# Fitting an antibody to a bacterial Pleckstrin homology domain

A phenylalanine on one of the target's strands offered an aromatic foothold amid polar and often acidic neighbours. The target was a bacterial Pleckstrin homology domain-containing protein from an Actinomycetes bacterium, possibly represented by just one domain, and the binder was an antibody Fv.

Target sequence: MAHVERFGTYVILSLSRTEKIFAFHGNIQVKFSELISVKPVKKVWTMKVLRGFRAPGTGLPFVVGLGTLRLRRGKNFMAVYGRKPGYVFTFSKGSFNQWIITPDNTPEEMAELFDGVFQPIVT

Starting antibody: VH: QVQLVQSGAEVKKPGASVKVSCKAFGYTSTYYYMHWVRQAPGQGLEWVGWIKFRRDLTNYAQKFQGRVTMTRDTSISTAYMELSRLRSDDTAVYYCARGDPRSGSMQIWGQGTMVTVSS VL: DIQMTQSPSSVSASVGDRVTIACRASESKDIDLNWYQQRPGKAPQLLIYATSNLQSGVPSRFSGSGSGTDFTLTINSLQPEDFATYYCQQGNIEHMTFGGGTKLEIK

Predicted complex (target, then binder):
């Protein structure tokens, strides 16, 4: 299961060896200053959250989704397990527009690490 | 307020192992890194590695890979560093230092443990 | 691995002087730079994190700056308690490196 870390000025998405193989991607590191928002979502397996055309990767709907989702402009990374609540990270630049993840971090850790960038759910 | 208290000085022969402990006192978040940093007499600081206390996840400097093992016991708020196959150039003061993920720095330091390796 | 070159290795100055210590990284990317003070026989103490942020309780006479590969620690109006060795440190989660240290002595 993916793990999110904040270390100094960086945000790191850490993947296990198995996840790297099945996602066709290594760990992802971005500057915290490039992180626009972190949005909690109750249901990750929706067309609204998991948008885009699936690139090579591993996916069983509602069970596991690992890899890249390609969009008309850019791409998103997904690391999603089961039907659990997850998070959408949105970035101002970098290789991925968003991360859509169900990380093994506790809600308490997520709140501690990303205080001040949580975005209310308003559409 | 958090304090780090380390185990006492040790004298070892070449080829032996040493295990240094670092106990945390005071309330704190469980989401931190415990770093180990050593300082040979008259020399500068050298990073040995860190352990993420909650997850038992480790990362070691390449120089120590294969000789160092970092562990922790969350029930007594204690981190450990074990260095094996000791050499005379491992003689140093070994510090534990606590890092908050958000600052990326080593904010709270233990008092240091002198490890002497001599024949 | 990023190597940190710290200069000078020692400096002598008088109380009230302004002192600047330099630290150079071998690579310019992904560097969070921290500064530590170590008094003789004591554990190091954090002064500055992420290049320019003062740690809580650190006097305002300490300041940090830099970008790319070049970083500085400045002490304005040197005080007697500032006798110590100063270390820069790059704080990459995957590996960390200290500079060689700068010993500050009073004339």
């Amino acid at each position: 299961m993916a793990h999110v870390e904040r270390f100094g000025t960086y945000v790191i998405l850490s993947l296990s060896r198995t996840e790297k193989i099945f996602a066709f991607h290594g760990n992802i590191q971005v500057k915290f200053s490039e992180l626009i928002s972190v949005k909690p979502v109750k249901k990750v397996w929706t067309m609204k959250v998991l948008r885009g055309f699936r690139a090579p990767g591993t996916g069983l709907p509602f069970v596991v989704g690992l890899g890249t989702l390609r969009l008309r402009r850019g791409k998103n990374f997904m690391a999603v397990y089961g039907r659990k609540p997850g998070y959408v990270f949105t970035f101002s630049k970098g290789s991925f527009n968003q991360w859509i993840i169900t990380p093994d971090n506790t809600p308490e850790e997520m709140a501690e690490l990303f205080d001040g960038v949580f975005q209310p759910i308003v559409t | 307020q958090v304090q780090l208290v380390q185990s006492g000085a040790e004298v070892k022969k070449p080829g032996a192992s040493v295990k240094v402990s670092c106990k945390a006192f005071g309330y704190t978040s469980t989401y931190y890194y415990m770093h180990w940093v050593r300082q040979a007499p008259g020399q500068g600081l050298e990073w040995v590695g860190w352990i993420k206390f909650r997850r038992d996840l480790t990362n070691y400097a390449q120089k120590f890979q294969g000789r160092v093992t970092m562990t922790r016991d969350t029930s007594i708020s204690t981190a450990y560093m074990e260095l094996s196959r000791l050499r005379s150039d491992d003689t140093a003061v070994y510090y534990c230092a606590r890092g908050d993920p958000r600052s990326g720095s080593m904010q709270i330091w233990g008092q240091g443990t002198m490890v002497t390796v001599s024949s | 691995d990023i190597q940190m070159t710290q200069s000078p290795s020692s400096v002598s100055a008088s109380v009230g002087d302004r002192v600047t210590i330099a630290c150079r990284a071998s690579e310019s990317k992904d560097i969070d730079l921290n500064w530590y003070q170590q008094r003789p026989g004591k554990a190091p103490q954090l002064l500055i994190y992420a290049t320019s942020n003062l740690q809580s309780g650190v006097p305002s006479r300490f300041s940090g700056s830099g970008s790319g590969t070049d970083f500085t620690l400045t002490i304005n109006s040197l005080q007697p308690e500032d006798f110590a060795t100063y270390y820069c440190q790059q704080g990459n989660i995957e590996h960390m490196t200290f500079g060689g240290g700068t010993k500050l002595e009073i004339k």

All structures and changes in binding were computed, and none was checked by experiment. Numbering runs sequentially along each chain, without an antibody numbering scheme.

At the start, that phenylalanine, target Phe7, lay against heavy-chain Tyr33 and light-chain Ile93 and Met96. Each variant was made from the incumbent, the best design up to that point.

## 1. Light-chain Gly91 to Asn

Light-chain Gly91, which only grazed target Phe7, was swapped for Asn. Predicted binding stayed about the same, and the starting design remained the incumbent. The new side chain rested against Phe7, but a polar amide probably had little to gain from covering that ring.

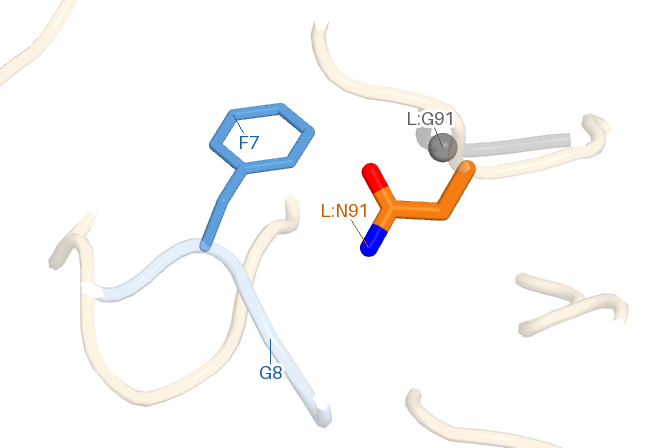
Light-chain Gly91 to Asn is shown with target Phe7 and Gly8, with the old residue gray, the new one orange and the target blue. Each close-up shows one of several predicted models, with close polar atoms joined by dashes; the text counts only contacts that most of the models share.

## 2. Light-chain Asn92 to Ser

Ser replaced light-chain Asn92, which brushed target Phe7 and Gln29. The model found little difference, so the swap was not kept. Ser retained only the faint contact with Phe7, suggesting that neither side chain contributed much.

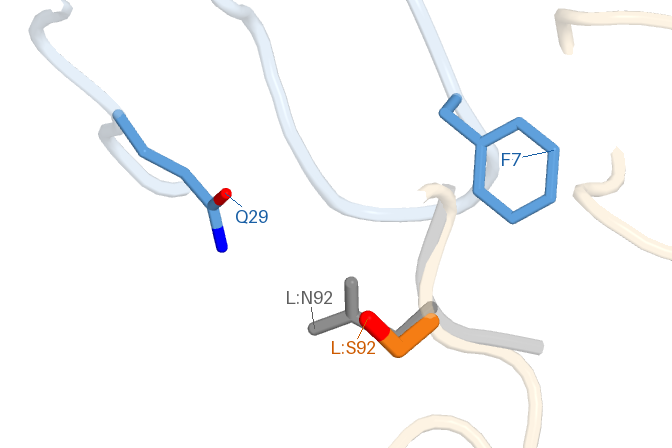
Light-chain Asn92 to Ser appears beside target Phe7 and Gln29.

## 3. Heavy-chain Leu57 to Arg

Heavy-chain Leu57, in CDR-H2, just reached target Glu5 and was changed to Arg. This variant was more likely to bind, by the model, and became the incumbent.

Arg lay against target His3 and Glu5 and formed a salt bridge with the glutamate, while heavy-chain His35 gained contact with target Phe7. Leucine offers a carboxylate no polar partner, so a longer, positively charged side chain probably suited this spot better.

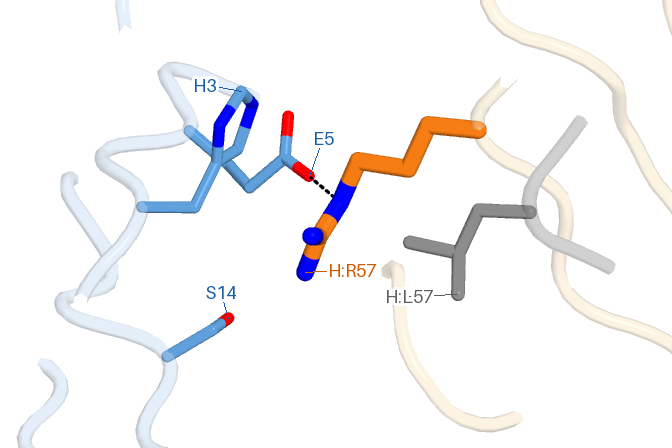
Heavy-chain Leu57 to Arg is drawn with target His3, Glu5 and Ser14.

## 4. Light-chain Asp32 to His

His took the place of light-chain Asp32, which hydrogen-bonded to the backbone and side chain of target Thr9 and sat against Thr9 and Tyr10. The predicted loss was large, and Asp stayed.

No reliable bound structure emerged, so the new contacts were unknown. A compact carboxylate can accept hydrogen bonds from a backbone amide and a neighbouring hydroxyl together, an arrangement the bulkier histidine ring probably could not reproduce.

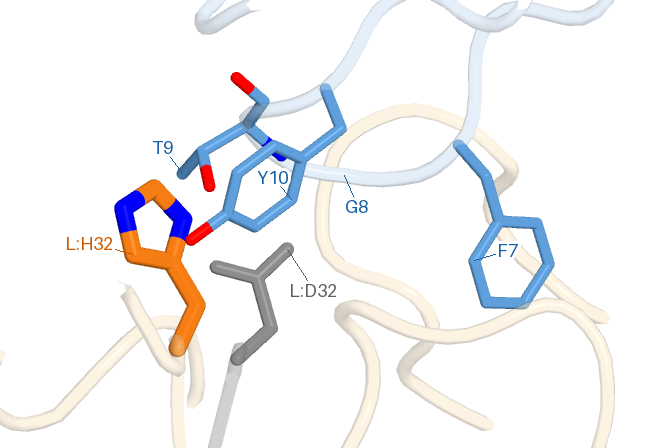
Light-chain Asp32 to His is overlaid on the earlier design's pose, with target Phe7, Gly8, Thr9 and Tyr10.

## 5. Light-chain Asp30 to Asn

Light-chain Asp30, resting against target Tyr10, became Asn. The prediction hardly moved, and the incumbent stood. Asn kept that contact and gained a backbone hydrogen bond to Tyr10, while light-chain Ile31 lost its own. The exchange may have cancelled out.

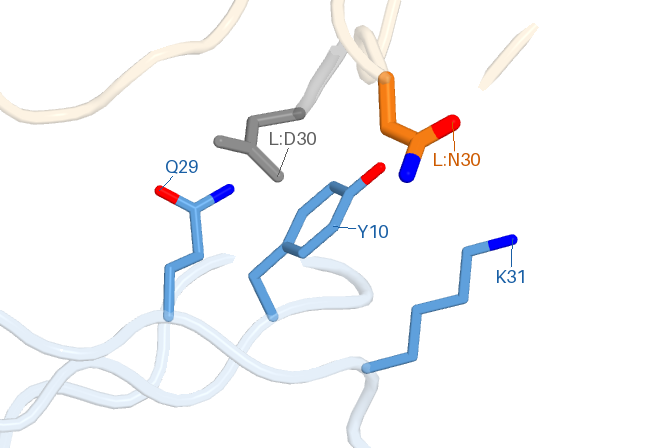
Light-chain Asp30 to Asn is shown near target Tyr10, Gln29 and Lys31.

## 6. Heavy-chain Gly104 to Phe and light-chain Asn92 to Ser

This variant put Phe at heavy-chain Gly104, which skimmed target Phe7 and Gly8, and Ser at light-chain Asn92, which lightly touched target Gln29. Together the swaps made binding far less likely, by the model, and both were dropped.

The antibody could not be placed with confidence. Since the Ser swap alone had been neutral in the starting design, Phe was the likelier cause. Its ring may have lacked room, or CDR-H3 may have needed glycine's backbone freedom.

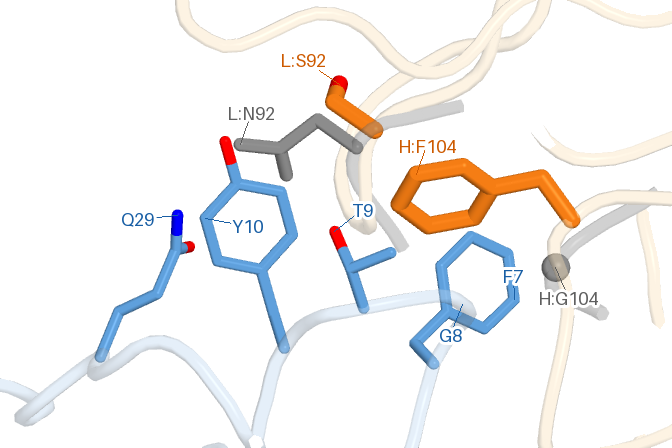
Heavy-chain Gly104 to Phe and light-chain Asn92 to Ser appear with target Phe7, Gly8, Thr9, Tyr10 and Gln29.

## 7. Heavy-chain Arg55 to Tyr

Heavy-chain Arg55 made a salt bridge with target Asp104 and hydrogen-bonded to its backbone before being swapped for Tyr. A predicted gain followed, and Tyr55 joined Arg57 in the incumbent's heavy chain.

Tyr nestled among target His3, Asn105, Thr106 and Glu109, hydrogen-bonding to the Thr106 backbone and to Glu109. A broad ring tipped with a hydroxyl apparently more than repaid the lost salt bridge. Even beside acidic residues, fit can outweigh charge.

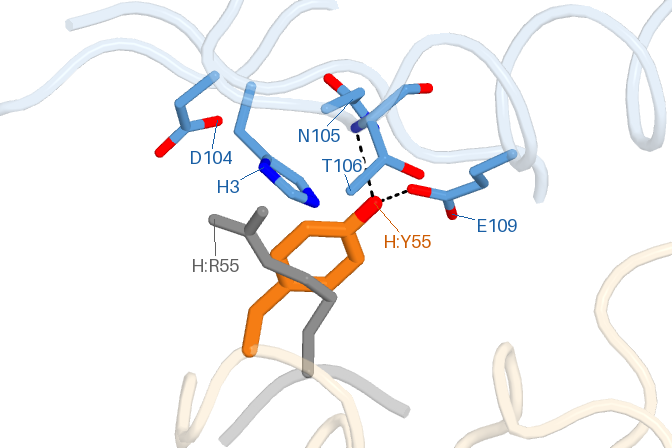
Heavy-chain Arg55 to Tyr is drawn among target His3, Asp104, Asn105, Thr106 and Glu109.

## 8. Light-chain Ile93 to Pro

Pro replaced light-chain Ile93, which lay against target Glu5, Phe7 and Ile12. The variant was about as likely to bind, by the model, and was set aside.

Pro contacted target Phe7, Tyr10 and Ile12, and heavy-chain Trp50 also reached Phe7. Light-chain Asp30 left target Tyr10, gained a backbone hydrogen bond to target Lys31 and approached the like charge of target Glu34. Either nonpolar residue seemed adequate to cover Phe7 and Ile12.

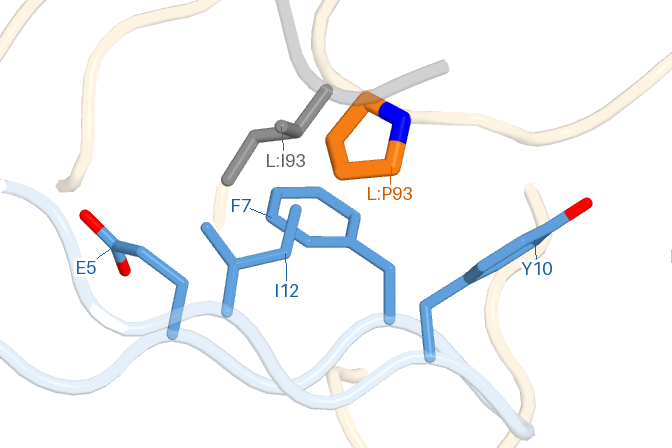
Light-chain Ile93 to Pro is shown with target Glu5, Phe7, Tyr10 and Ile12.

## 9. Heavy-chain Tyr31 to Thr and Lys52 to Ile

Heavy-chain Tyr31, swapped for Thr, had hydrogen-bonded to target Thr106 and leaned on target Glu109. Heavy-chain Lys52, swapped for Ile, had hydrogen-bonded to target His3 and formed salt bridges with target Glu5 and Glu109. The pair brought a large predicted loss and was discarded.

There was no trustworthy complex to inspect. Thr probably lacked tyrosine's reach, and Ile could not balance the glutamates' charge, but the effects could not be separated.

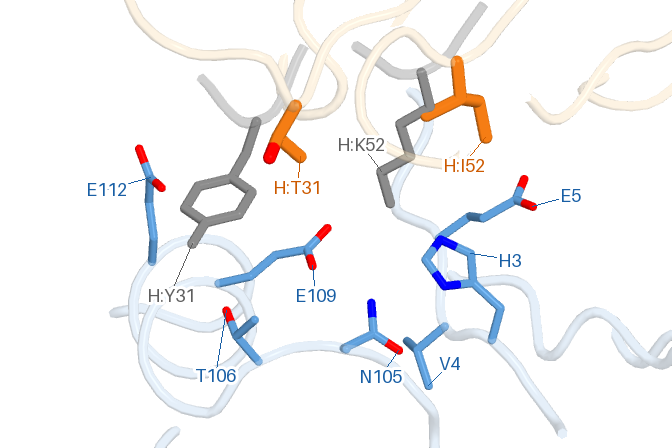
Heavy-chain Tyr31 to Thr and Lys52 to Ile appear with target residues including His3, Glu5, Thr106 and Glu109.

## 10. Heavy-chain Gly99 to Gln and Arg102 to Lys

In CDR-H3, Gln replaced heavy-chain Gly99, which had no lasting target contact, and Lys replaced heavy-chain Arg102. That arginine had hydrogen-bonded to the backbone of target Glu112 while lying against target Arg6, another positive charge. Binding became more likely, by the model, and both swaps entered the incumbent.

Gln reached target Phe7. Lys kept the Arg6 contact and the Glu112 bond, touched target Leu113 and formed a salt bridge with target Asp115. Light-chain Asp30 also gained a backbone hydrogen bond to target Gln29. Fuller packing, better charge placement or both could explain the gain, as neither swap was tried alone.

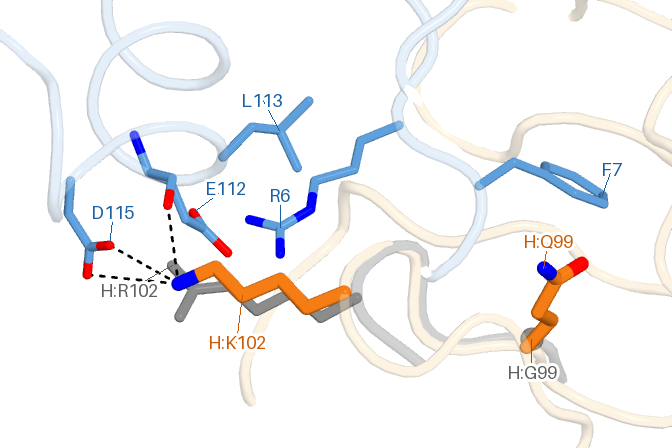
Heavy-chain Gly99 to Gln and Arg102 to Lys are drawn with target Arg6, Phe7, Glu112, Leu113 and Asp115.

## 11. Light-chain Asp30 to Asn

Light-chain Asp30, now touching target Tyr10 and making a backbone hydrogen bond to target Gln29, was again changed to Asn. Predicted binding was essentially unchanged, so Asp remained. Asn lay against both residues without that bond. As in variant 5, the negative charge appeared dispensable.

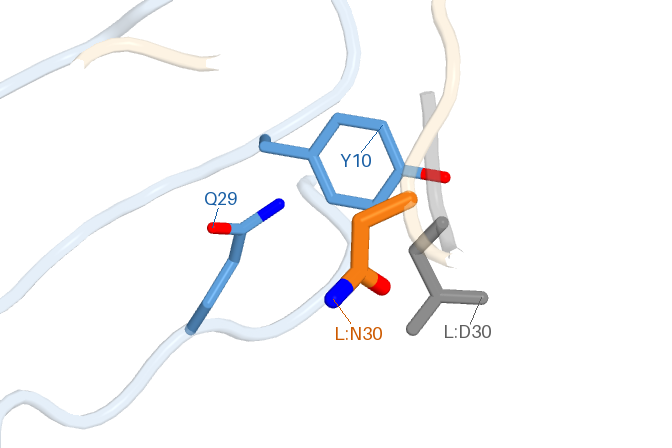
Light-chain Asp30 to Asn is shown beside target Tyr10 and Gln29.

## 12. Heavy-chain Ser103 to Asp

Heavy-chain Ser103, in glancing contact with target Gly8, became Asp. Neither a gain nor a loss was predicted, and the incumbent held. Asp made the same marginal contact, apparently finding no partner for its charge.

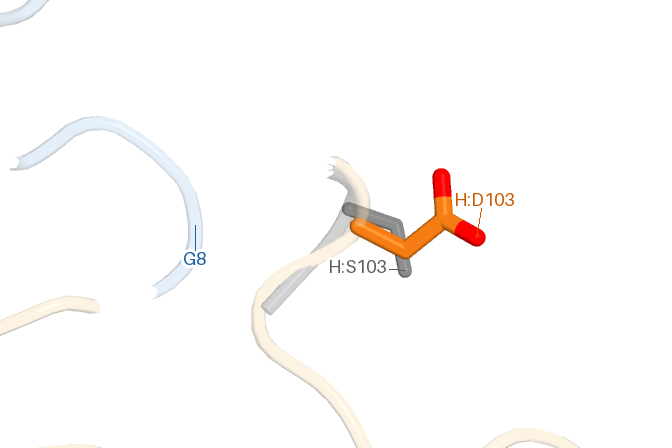
Heavy-chain Ser103 to Asp appears with target Gly8.

## 13. Heavy-chain Arg57 to Asn

Asn replaced heavy-chain Arg57, which rested on target His3 and formed a salt bridge with target Glu5. By the model, this variant was far less likely to bind, and Arg was retained.

Asn had no persistent target contact. Heavy-chain Ser29, Tyr31 and Lys52 also lost their hydrogen bonds to target Glu112, Thr106 and His3, respectively, although light-chain Asp30 gained a salt bridge with target Lys31. With both Leu and Asn faring worse than Arg, reach and positive charge probably mattered here, perhaps also steadying the neighbouring contacts.

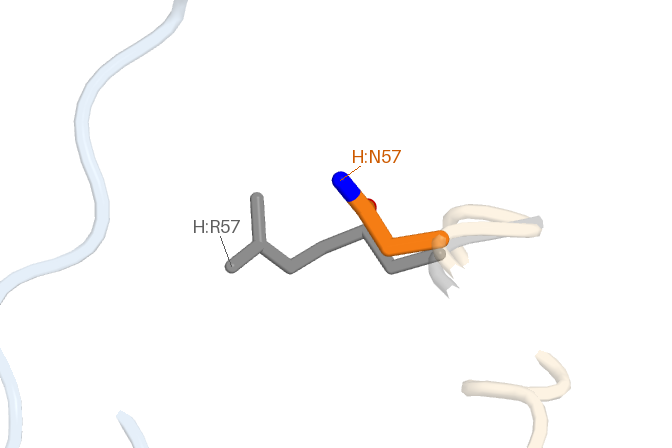
Heavy-chain Arg57 to Asn is shown with the old binder overlaid on the new pose.

## 14. Heavy-chain Lys52 to Asn and light-chain Ala50 to Ser

Heavy-chain Lys52, still engaging target His3, Glu5 and Glu109, became Asn, while light-chain Ala50, which grazed target Thr9, became Ser. The result was a predicted loss, and neither swap was kept.

Asn only brushed Glu5, and Ser made no regular contact. Heavy-chain Ser29 and Tyr31 lost their hydrogen bonds to the target, and new contacts, including a salt bridge from heavy-chain Arg54 to target Glu109, did not compensate. Lys had more interactions to lose and was the likelier cause, consistent with variant 9, though it was never changed alone.

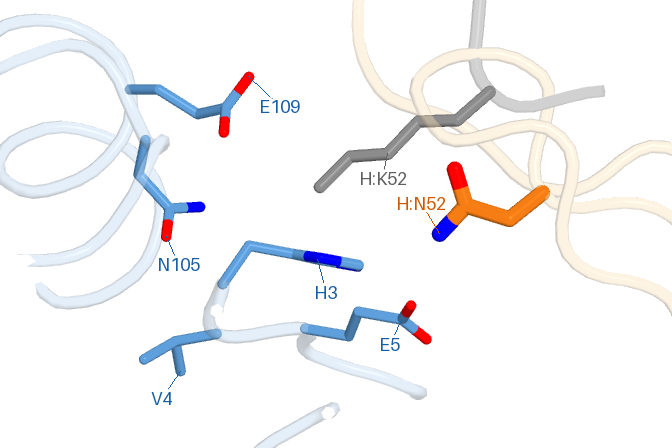
Heavy-chain Lys52 to Asn is drawn with target His3, Val4, Glu5, Asn105 and Glu109.

## 15. Heavy-chain Ser103 to Lys

Lys was tried at heavy-chain Ser103, which just reached target Gly8. The prediction stayed level, leaving the incumbent in place. Lys also only skimmed Gly8. With either charge tolerated, this side chain probably took little part in the interface.

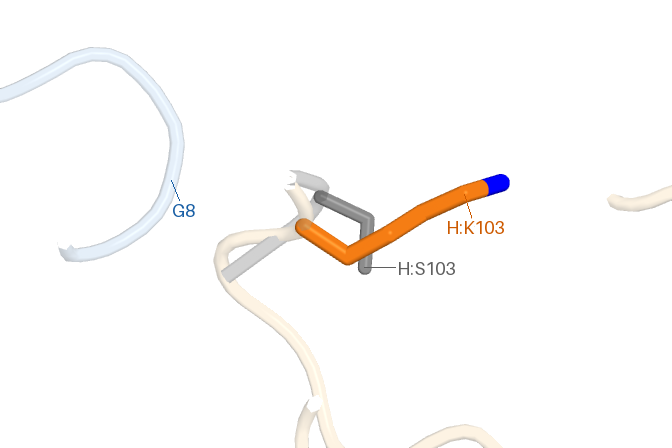
Heavy-chain Ser103 to Lys is shown near target Gly8.

## The resulting design

Variant 10 was the best overall, carrying Arg55 to Tyr, Leu57 to Arg, Gly99 to Gln and Arg102 to Lys, all in the heavy chain. It was far more likely to bind than the start, by the model, and its interface was predicted with confidence.

Final antibody: VH: QVQLVQSGAEVKKPGASVKVSCKAFGYTSTYYYMHWVRQAPGQGLEWVGWIKFRYDRTNYAQKFQGRVTMTRDTSISTAYMELSRLRSDDTAVYYCARQDPKSGSMQIWGQGTMVTVSS VL: DIQMTQSPSSVSASVGDRVTIACRASESKDIDLNWYQQRPGKAPQLLIYATSNLQSGVPSRFSGSGSGTDFTLTINSLQPEDFATYYCQQGNIEHMTFGGGTKLEIK

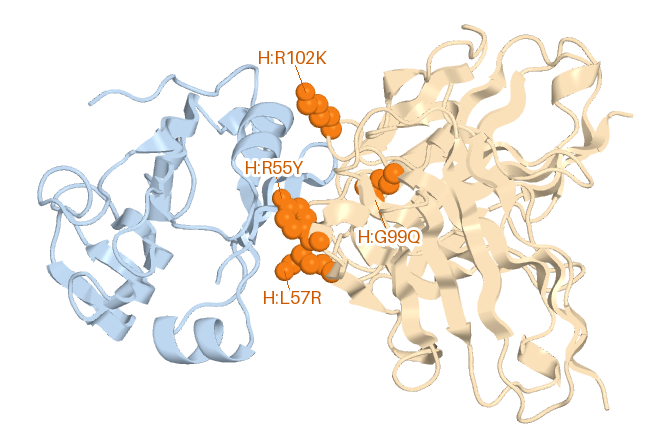
The whole final complex is shown with the target pale blue, the binder pale orange and the side chains that differ from the start as orange spheres.

## What this target wants from a binder

The predictions favored long, positive side chains at heavy-chain 52 and 57, facing target His3 and Glu5, with the clearest evidence for Arg57. At heavy-chain 55 they preferred Tyr, able both to pack and to hydrogen-bond near target Thr106 and Glu109, which heavy-chain Tyr31 also engaged. Target Thr9 was better served by a compact Asp than by His at light-chain 32.

Around target Phe7, the favored design kept aromatic or nonpolar cover from heavy-chain Tyr33 and light-chain Ile93 and Met96. Heavy-chain Gln99 and Lys102 were favored as a pair, reaching target Phe7 and Asp115, respectively.

The swaps tried at light-chain 30, 91, 92 and 93 and heavy-chain 103 made little predicted difference on their own. The predictions argued against a short, neutral residue at heavy-chain 57 and against disturbing the hydrogen bonds of light-chain Asp32. Less certainly, because the swaps came in pairs, they also discouraged bulk at heavy-chain Gly104 and the removal of heavy-chain Lys52 or Tyr31.